Side-chain swaps in a nanobody against Kaumoebavirus thymidine kinase

Target, thymidine kinase from Kaumoebavirus: MAGKIISIVGPMYAGKSESLIRMVNRYTIAKKKCLVIAHSSDNRYSEGHNLCTHSGISIPALKLEKLQLDASPYDVVAIDEGQFFSDLIDFVDEWARKGKIILVSALSADYKMEPFPIVARLLARSEKIVPITAICSECQKSASFTKKINGDGALIDVGGIDKYKATCRKCHASVSNVST

Starting nanobody, numbered sequentially along the chain: QVQLVESGGGVVQPGRSLRLSCAASGSDFSFIEVGWYRQAPGKQRELVASIIVPVKKTNYADSVKGRFTISRDNSKNTMYLQMNSLKPEDTAVYYCYAIEPVTPGGPDGKPDNYWGQGTQVTVSS

Modelled complex:
Amino acid sequence: MAGKIISIVGPMYAGKSESLIRMVNRYTIAKKKCLVIAHSSDNRYSEGHNLCTHSGISIPALKLEKLQLDASPYDVVAIDEGQFFSDLIDFVDEWARKGKIILVSALSADYKMEPFPIVARLLARSEKIVPITAICSECQKSASFTKKINGDGALIDVGGIDKYKATCRKCHASVSNVST
Amino acid sequence: QVQLVESGGGVVQPGRSLRLSCAASGSDFSFIEVGWYRQAPGKQRELVASIIVPVKKTNYADSVKGRFTISRDNSKNTMYLQMNSLKPEDTAVYYCYAIEPVTPGGPDGKPDNYWGQGTQVTVSS
Repeated sequence: MAGKIISIVGPMYAGKSESLIRMVNRYTIAKKKCLVIAHSSDNRYSEGHNLCTHSGISIPALKLEKLQLDASPYDVVAIDEGQFFSDLIDFVDEWARKGKIILVSALSADYKMEPFPIVARLLARSEKIVPITAICSECQKSASFTKKINGDGALIDVGGIDKYKATCRKCHASVSNVST
Repeated sequence: QVQLVESGGGVVQPGRSLRLSCAASGSDFSFIEVGWYRQAPGKQRELVASIIVPVKKTNYADSVKGRFTISRDNSKNTMYLQMNSLKPEDTAVYYCYAIEPVTPGGPDGKPDNYWGQGTQVTVSS
């Protein structure tokens, strides 16, 4: 009867959405009905109802701003970029209590190594936490952190994804404020 | 397997009403989206109305807003299109459709939409 919350967390570029899709595919092979949710602010890769990986694999996804939905017909609900949903905690608590498996991908921390408060609350109630890493863009070792790339030249690269890189602890601490 | 069966089409005079029904048969009725398309002779198929099921959001084509109402009876896995104040330009074959949640398929397995066979609606004076 009781469901569970599984969180996939890590820095930018760790492959969290790919890991989320891989989990969803395993549940669908096991004959579970899966609903996939992407935030409506993520329209960089597709229009309409898809969540796409960089490898070109896509699955249908409902693009939402809020998690005000009825999940009763589904066995599994997968939420990409959970940090964007202000009602995330209420949703995962309700539907896990109702026996659903809730999968959430989320950034583990901001670029200052501070928690996103909603993700911290998510982790506190997750039965499973899956930390994943990227490859450090500076030294090629395992990267657990998001570092801001300061674009000093009048906001030349205004794309949000172009403003961040994944680094290890040592490289995160290295001085990069010269480009501010 | 899921099958969609439309009913309720026919010939009516302008200004009258019809109610289309679309019954889903099969064991799994957990659709993400359901709705109606129509295709008039010599024209492209167009969306008429839809329901995004998990959020209960309805969408309508501009040409039918205020005249048509889509609804769903969850207990019967049936959806309806109430068509009021019918006009000759509403004459078309009406198709119901449904989109199921993510299903198994591996790299090549994208979910297929389910479509009904269509029901003719003719509005003539």

All structures and outcomes here come from computer predictions, and none has been checked by experiment.

1. The first candidate swaps P54Q in the binder's CDR2 and is predicted to weaken binding. Glutamine replaces a rigid, nonpolar ring with a flexible polar side chain. Neither version settles into a reliable position on the target, so there are no contacts to explain the difference. The starting sequence remains the parent, the best design so far, on which the next swap is made.

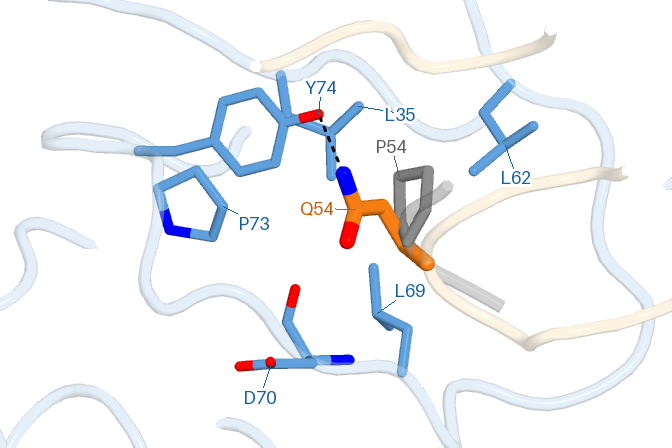
P54Q near target L35, L62, L69, D70 and Y74, with the old side chain in gray, the new one in orange and target residues in blue. In every panel, a dashed line is a polar contact in that particular model; the text counts only contacts that most of the models share.

2. P107L, in CDR3, is predicted to strengthen binding. The design now has a pose that can be read, yet L107 makes no consistent contact with the target, so direct packing does not account for the gain. Removing a proline may let the loop adopt a more suitable shape. This candidate becomes the parent.

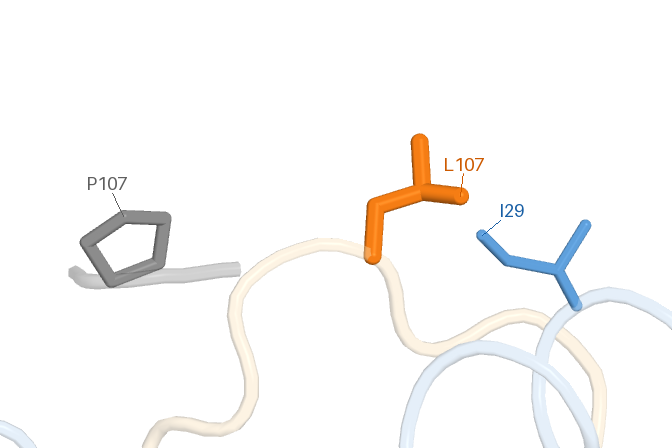
P107L near target I29, with the old binder laid onto the new pose.

3. Pairing S30T in CDR1 with P104Y in CDR3 leaves predicted binding about the same. The binder's S30 only brushes target K33, P73 and Y74, while threonine, with its extra methyl group, packs against K33 and P73. At binder position 104, proline grazes target T28 and tyrosine finds no lasting partner. The added packing brings no net benefit, and neither swap is kept.

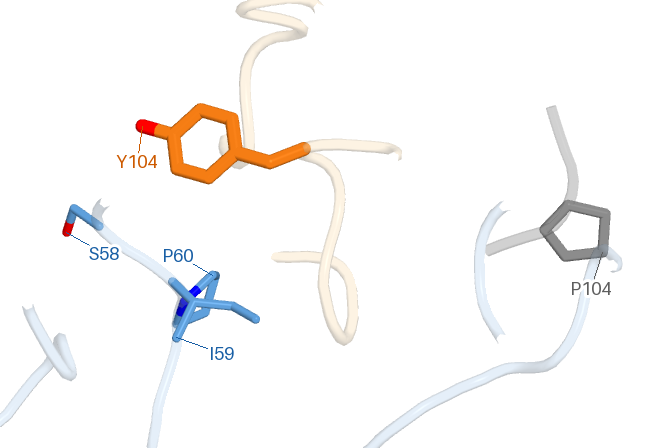
P104Y near target S58, I59 and P60, with the old binder laid onto the new pose.

4. This candidate combines I32M in CDR1 with G106W and D108N in CDR3, and predicted binding strengthens. The binder's I32 packs only against target L35, whereas the longer, unbranched methionine also reaches P60, A61 and L62, a largely nonpolar patch. Binder G106 just skims target I29, but tryptophan lays its broad ring system against N25 and I59. Position 108 makes no steady contact as either aspartate or asparagine. Elsewhere, binder V102 gains packing on target P60. The two larger hydrophobic side chains are the likeliest source of the gain, though the swaps are not tested separately. All three pass into the new parent.

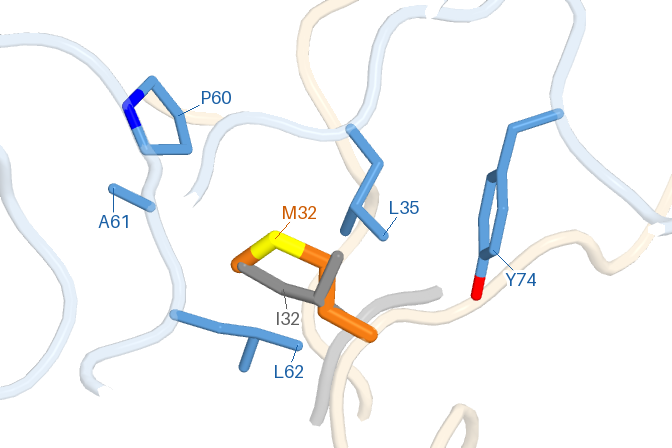
I32M beside target L35, P60, A61, L62 and Y74.

5. With P54W in CDR2 and P104L in CDR3, binding is predicted to weaken sharply. In the parent, binder P54 nestles among target L35, L62, L69 and Y74 and forms a backbone-to-backbone hydrogen bond with D70, while binder P104 only grazes target T28. The candidate has no dependable pose. Since position 54 has much more to lose, a reasonable inference is that tryptophan is too bulky there or that the loop needs proline's fixed geometry, although P104L may contribute. The parent stays.

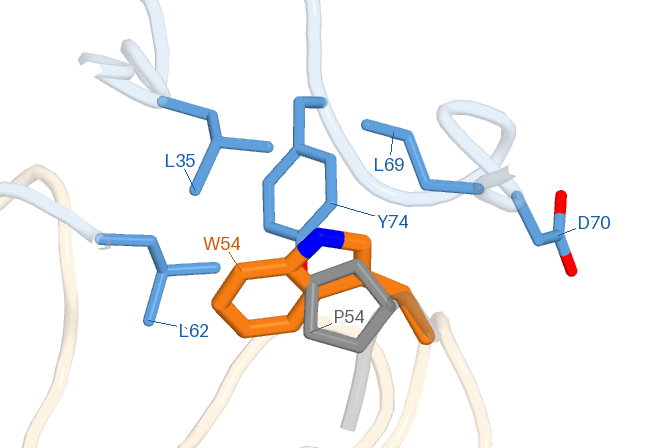
P54W among target L35, L62, L69, D70 and Y74, with the variant laid onto the parent's pose.

6. A large drop in predicted binding follows V53Y and V55I in CDR2 together with P104M in CDR3. The parent's V53 lightly touches target Y74, its V55 packs on L64 and L69, and its P104 makes slight contact with T28. After the swaps, the binder cannot be placed with confidence. Enlarging both neighbors of binder P54 may crowd a closely fitted turn, but the methionine cannot be cleared of blame. None of the three is carried forward.

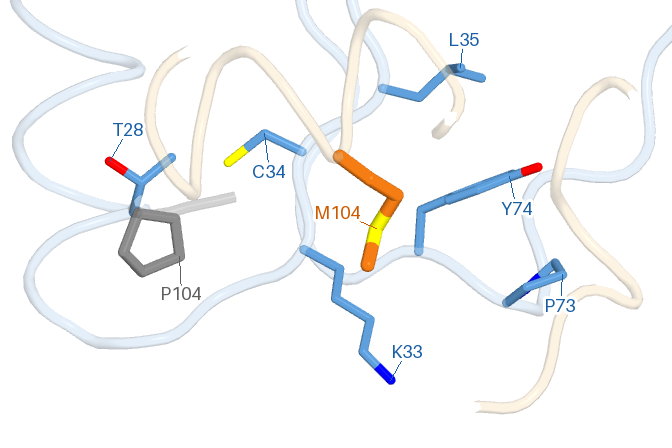
P104M near target T28, K33, C34 and L35, with the variant laid onto the parent's pose.

7. F29S in CDR1 and P104Y in CDR3 are together predicted to strengthen binding. Binder position 29 has no steady contact before or after. Where proline only skimmed target T28, binder Y104 now packs on T28, I29 and K31, at the end of a helix and the loop that follows. An aromatic ring suits both the branched side chains there and the aliphatic stem of the lysine. Binder W106 adds packing on target I21 and a hydrogen bond to N25, and binder T103 picks up target K33, while binder V102 loses target T28. The same tyrosine found no partner in candidate 3, so its fit seems to depend on the surrounding sequence, perhaps on W106 or the accompanying F29S. Both swaps join the parent.

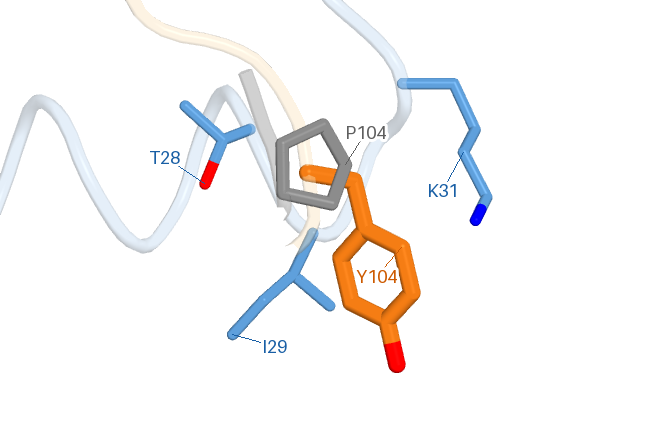
P104Y beside target T28, I29 and K31.

8. M32I and W106G restore two starting residues and are predicted to weaken binding greatly. Isoleucine holds on to target L35 and L62 but gives up methionine's contacts with P60 and A61. Glycine only brushes target S58 and I59, where tryptophan packed on I21, N25, T28 and I59 and hydrogen-bonded to N25. The losses spread along CDR3: binder V102, T103 and D112 let go of target C34, K33 and P60, respectively, although V102 regains T28. This supports the value of M32 and W106 as a pair without showing the share of each. The parent keeps both.

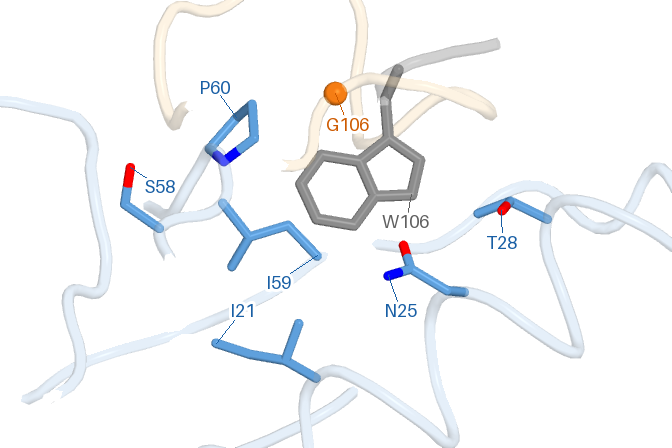
W106G near target I21, N25, T28, I59 and P60.

9. Predicted binding is much weaker with the CDR3 swaps V102L and D112G. The binder's V102 packs on target V24, C34, I59 and P60 and shares a backbone hydrogen bond with C34. Leucine keeps that bond and the I59 and P60 contacts, but despite being larger it no longer packs on V24 or C34. Glycine at binder position 112 gives up aspartate's contact with target P60. Binder Y104 also loses target T28, while binder L107 gains N25. A poorer fit at 102, a looser loop at 112, or both could explain the drop. The candidate is discarded.

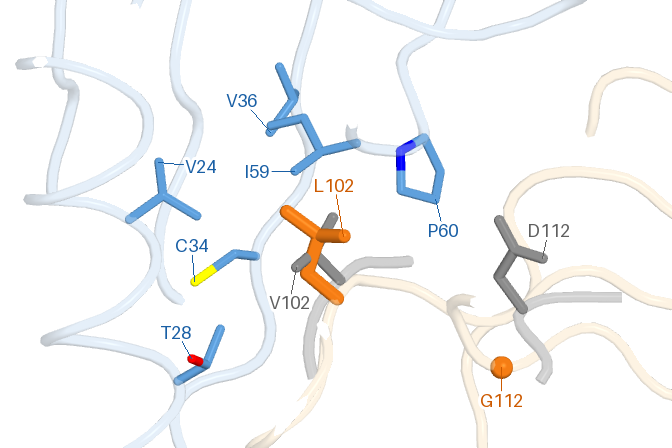
V102L and D112G near target V24, C34, I59 and P60.

10. The combination of P54L in CDR2 and Y104K in CDR3 is predicted to weaken binding severely. In the parent, P54 contacts target L35, L62, L69, Y74 and D70, and Y104 rests on target T28, I29 and K31. The candidate has no trustworthy pose. Leucine is nonpolar but lacks proline's backbone constraint, and lysine replaces a flat ring with a positive charge near target K31. Either could be responsible, and the parent is unchanged.

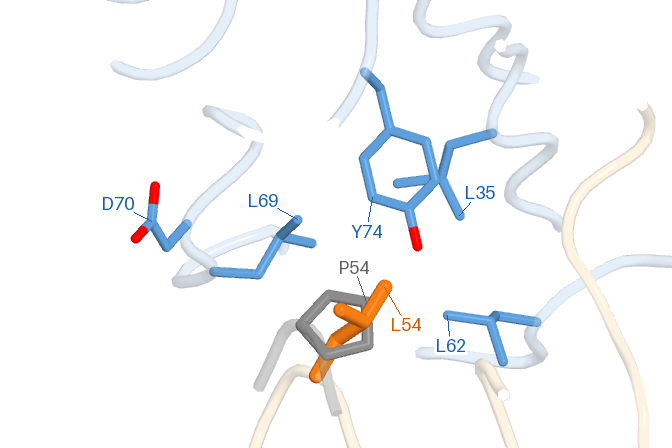
P54L among target L35, L62, L69, D70 and Y74.

11. G105E and D112N, both in CDR3, are predicted to strengthen binding. Binder position 105 has no steady contact as glycine or glutamate, and N112 packs on target P60 just as aspartate did. The changes appear elsewhere: binder W106 gains target P60, and binder L107 gains N25 and T28. In exchange, backbone hydrogen bonds from binder F31 to target Y74 and from binder V102 to target C34 disappear, as does the packing of binder T103 on target K33. The loop seems to resettle, but this mixed trade does not clearly explain the gain or assign it to either swap. The candidate becomes the parent.

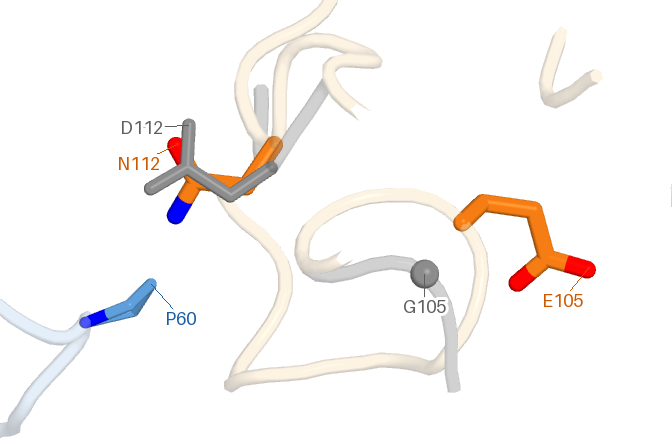
D112N and G105E, shown with target P60.

12. For P101E with Y104K, both in CDR3, the prediction is far weaker binding. The parent's P101 packs on target Y74, and its Y104 on target I29 and K31. With both rings replaced by flexible, charged side chains, no reliable pose remains. Y104K also appears in candidate 10, which makes it suspect, but in both cases a contacting proline is removed at the same time. The parent stands.

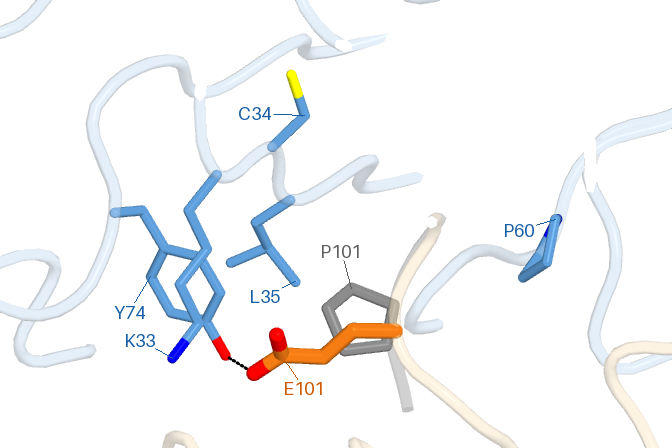
P101E near target K33, C34, L35, P60 and Y74.

13. S30T in CDR1 and Y104H in CDR3 make little difference to predicted binding. The binder's S30 packs on target Y74 and forms a backbone hydrogen bond to it. Threonine packs on Y74 and P73 but lacks the bond. Histidine retains tyrosine's contacts with target I29 and K31, suggesting that a smaller aromatic ring can serve here. With no clear gain, the parent keeps S30 and Y104.

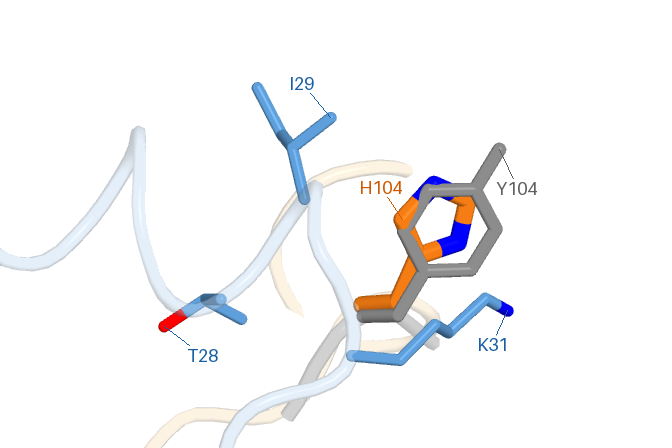
Y104H beside target T28, I29 and K31.

14. Binding is predicted to be essentially unchanged by E100D in CDR3. Both acidic side chains only graze target P60, so shortening this one by a carbon probably costs little. Binder F31 recovers its backbone hydrogen bond to target Y74 without evident benefit. The swap is not adopted.

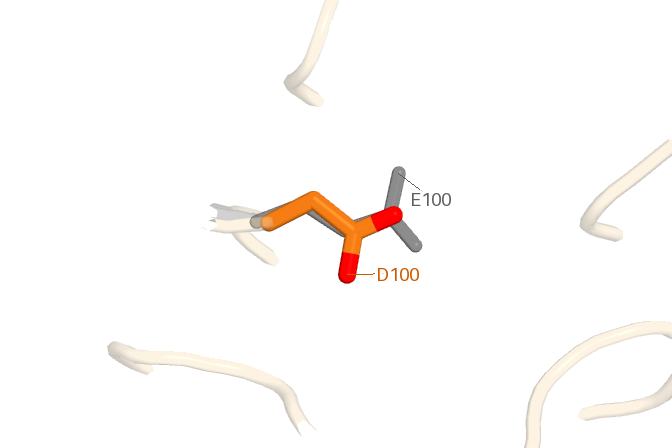
E100D, with no target residue close enough to be drawn.

15. K57E reverses a charge in CDR2, and predicted binding holds roughly level. Neither lysine nor glutamate makes steady contact with the target, which fits the indifference to charge. Binder I99 loses its packing on target H49, with no apparent penalty. The parent is retained.

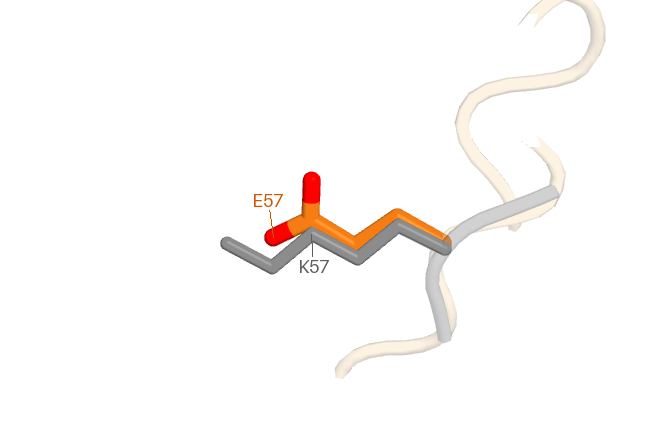
K57E, with no target residue near enough to show.

The best design overall is candidate 11, carrying F29S, I32M, P104Y, G105E, G106W, P107L, D108N and D112N. It has a confidently modelled interface and is predicted to bind far more strongly than the starting nanobody.

Final sequence: QVQLVESGGGVVQPGRSLRLSCAASGSDSSFMEVGWYRQAPGKQRELVASIIVPVKKTNYADSVKGRFTISRDNSKNTMYLQMNSLKPEDTAVYYCYAIEPVTYEWLNGKPNNYWGQGTQVTVSS

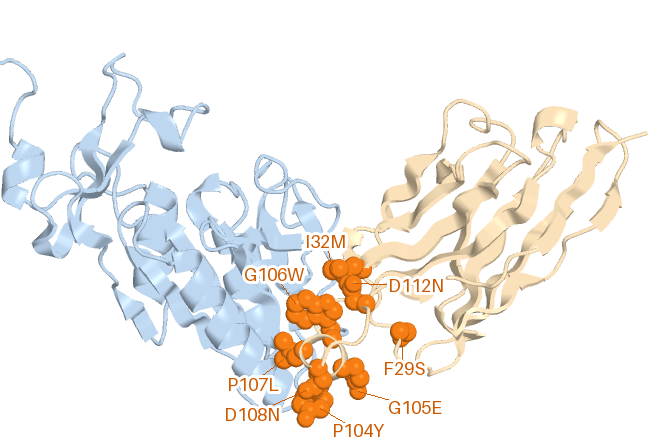
The final complex, with the target in pale blue, the binder in pale orange and the side chains that differ from the start as orange spheres.

For this target, the predictions favor broad, mostly nonpolar packing on two neighboring surfaces. On the first, binder M32 offers a long, flexible side chain to target L35, A61 and L62, and binder I52, P54 and V55 cover target L62, L64 and L69, with P54 also bonding to the backbone of D70. The second belongs to CDR3. It takes a compact valine at binder position 102 and a large aromatic at 106 against target I59 and P60, a tyrosine or histidine ring at 104 against target I29 and K31, and leucine at 107 against target N25 and T28.

Around these, binder N112 rests on target P60, and binder P101 and S30 on target Y74. Binder D28 forms a salt bridge with target K33 and binder E33 a hydrogen bond with target H49, though neither is varied here. Binder positions 30, 57 and 100 tolerate the swaps tried but gain nothing from them.

The predictions argue against replacing binder P54, enlarging its neighbors, returning 32 and 106 to isoleucine and glycine, placing charges at 101 and 104, or combining leucine at 102 with glycine at 112. Most of these cautions come from grouped swaps, so they apply more firmly to the combinations than to any single residue.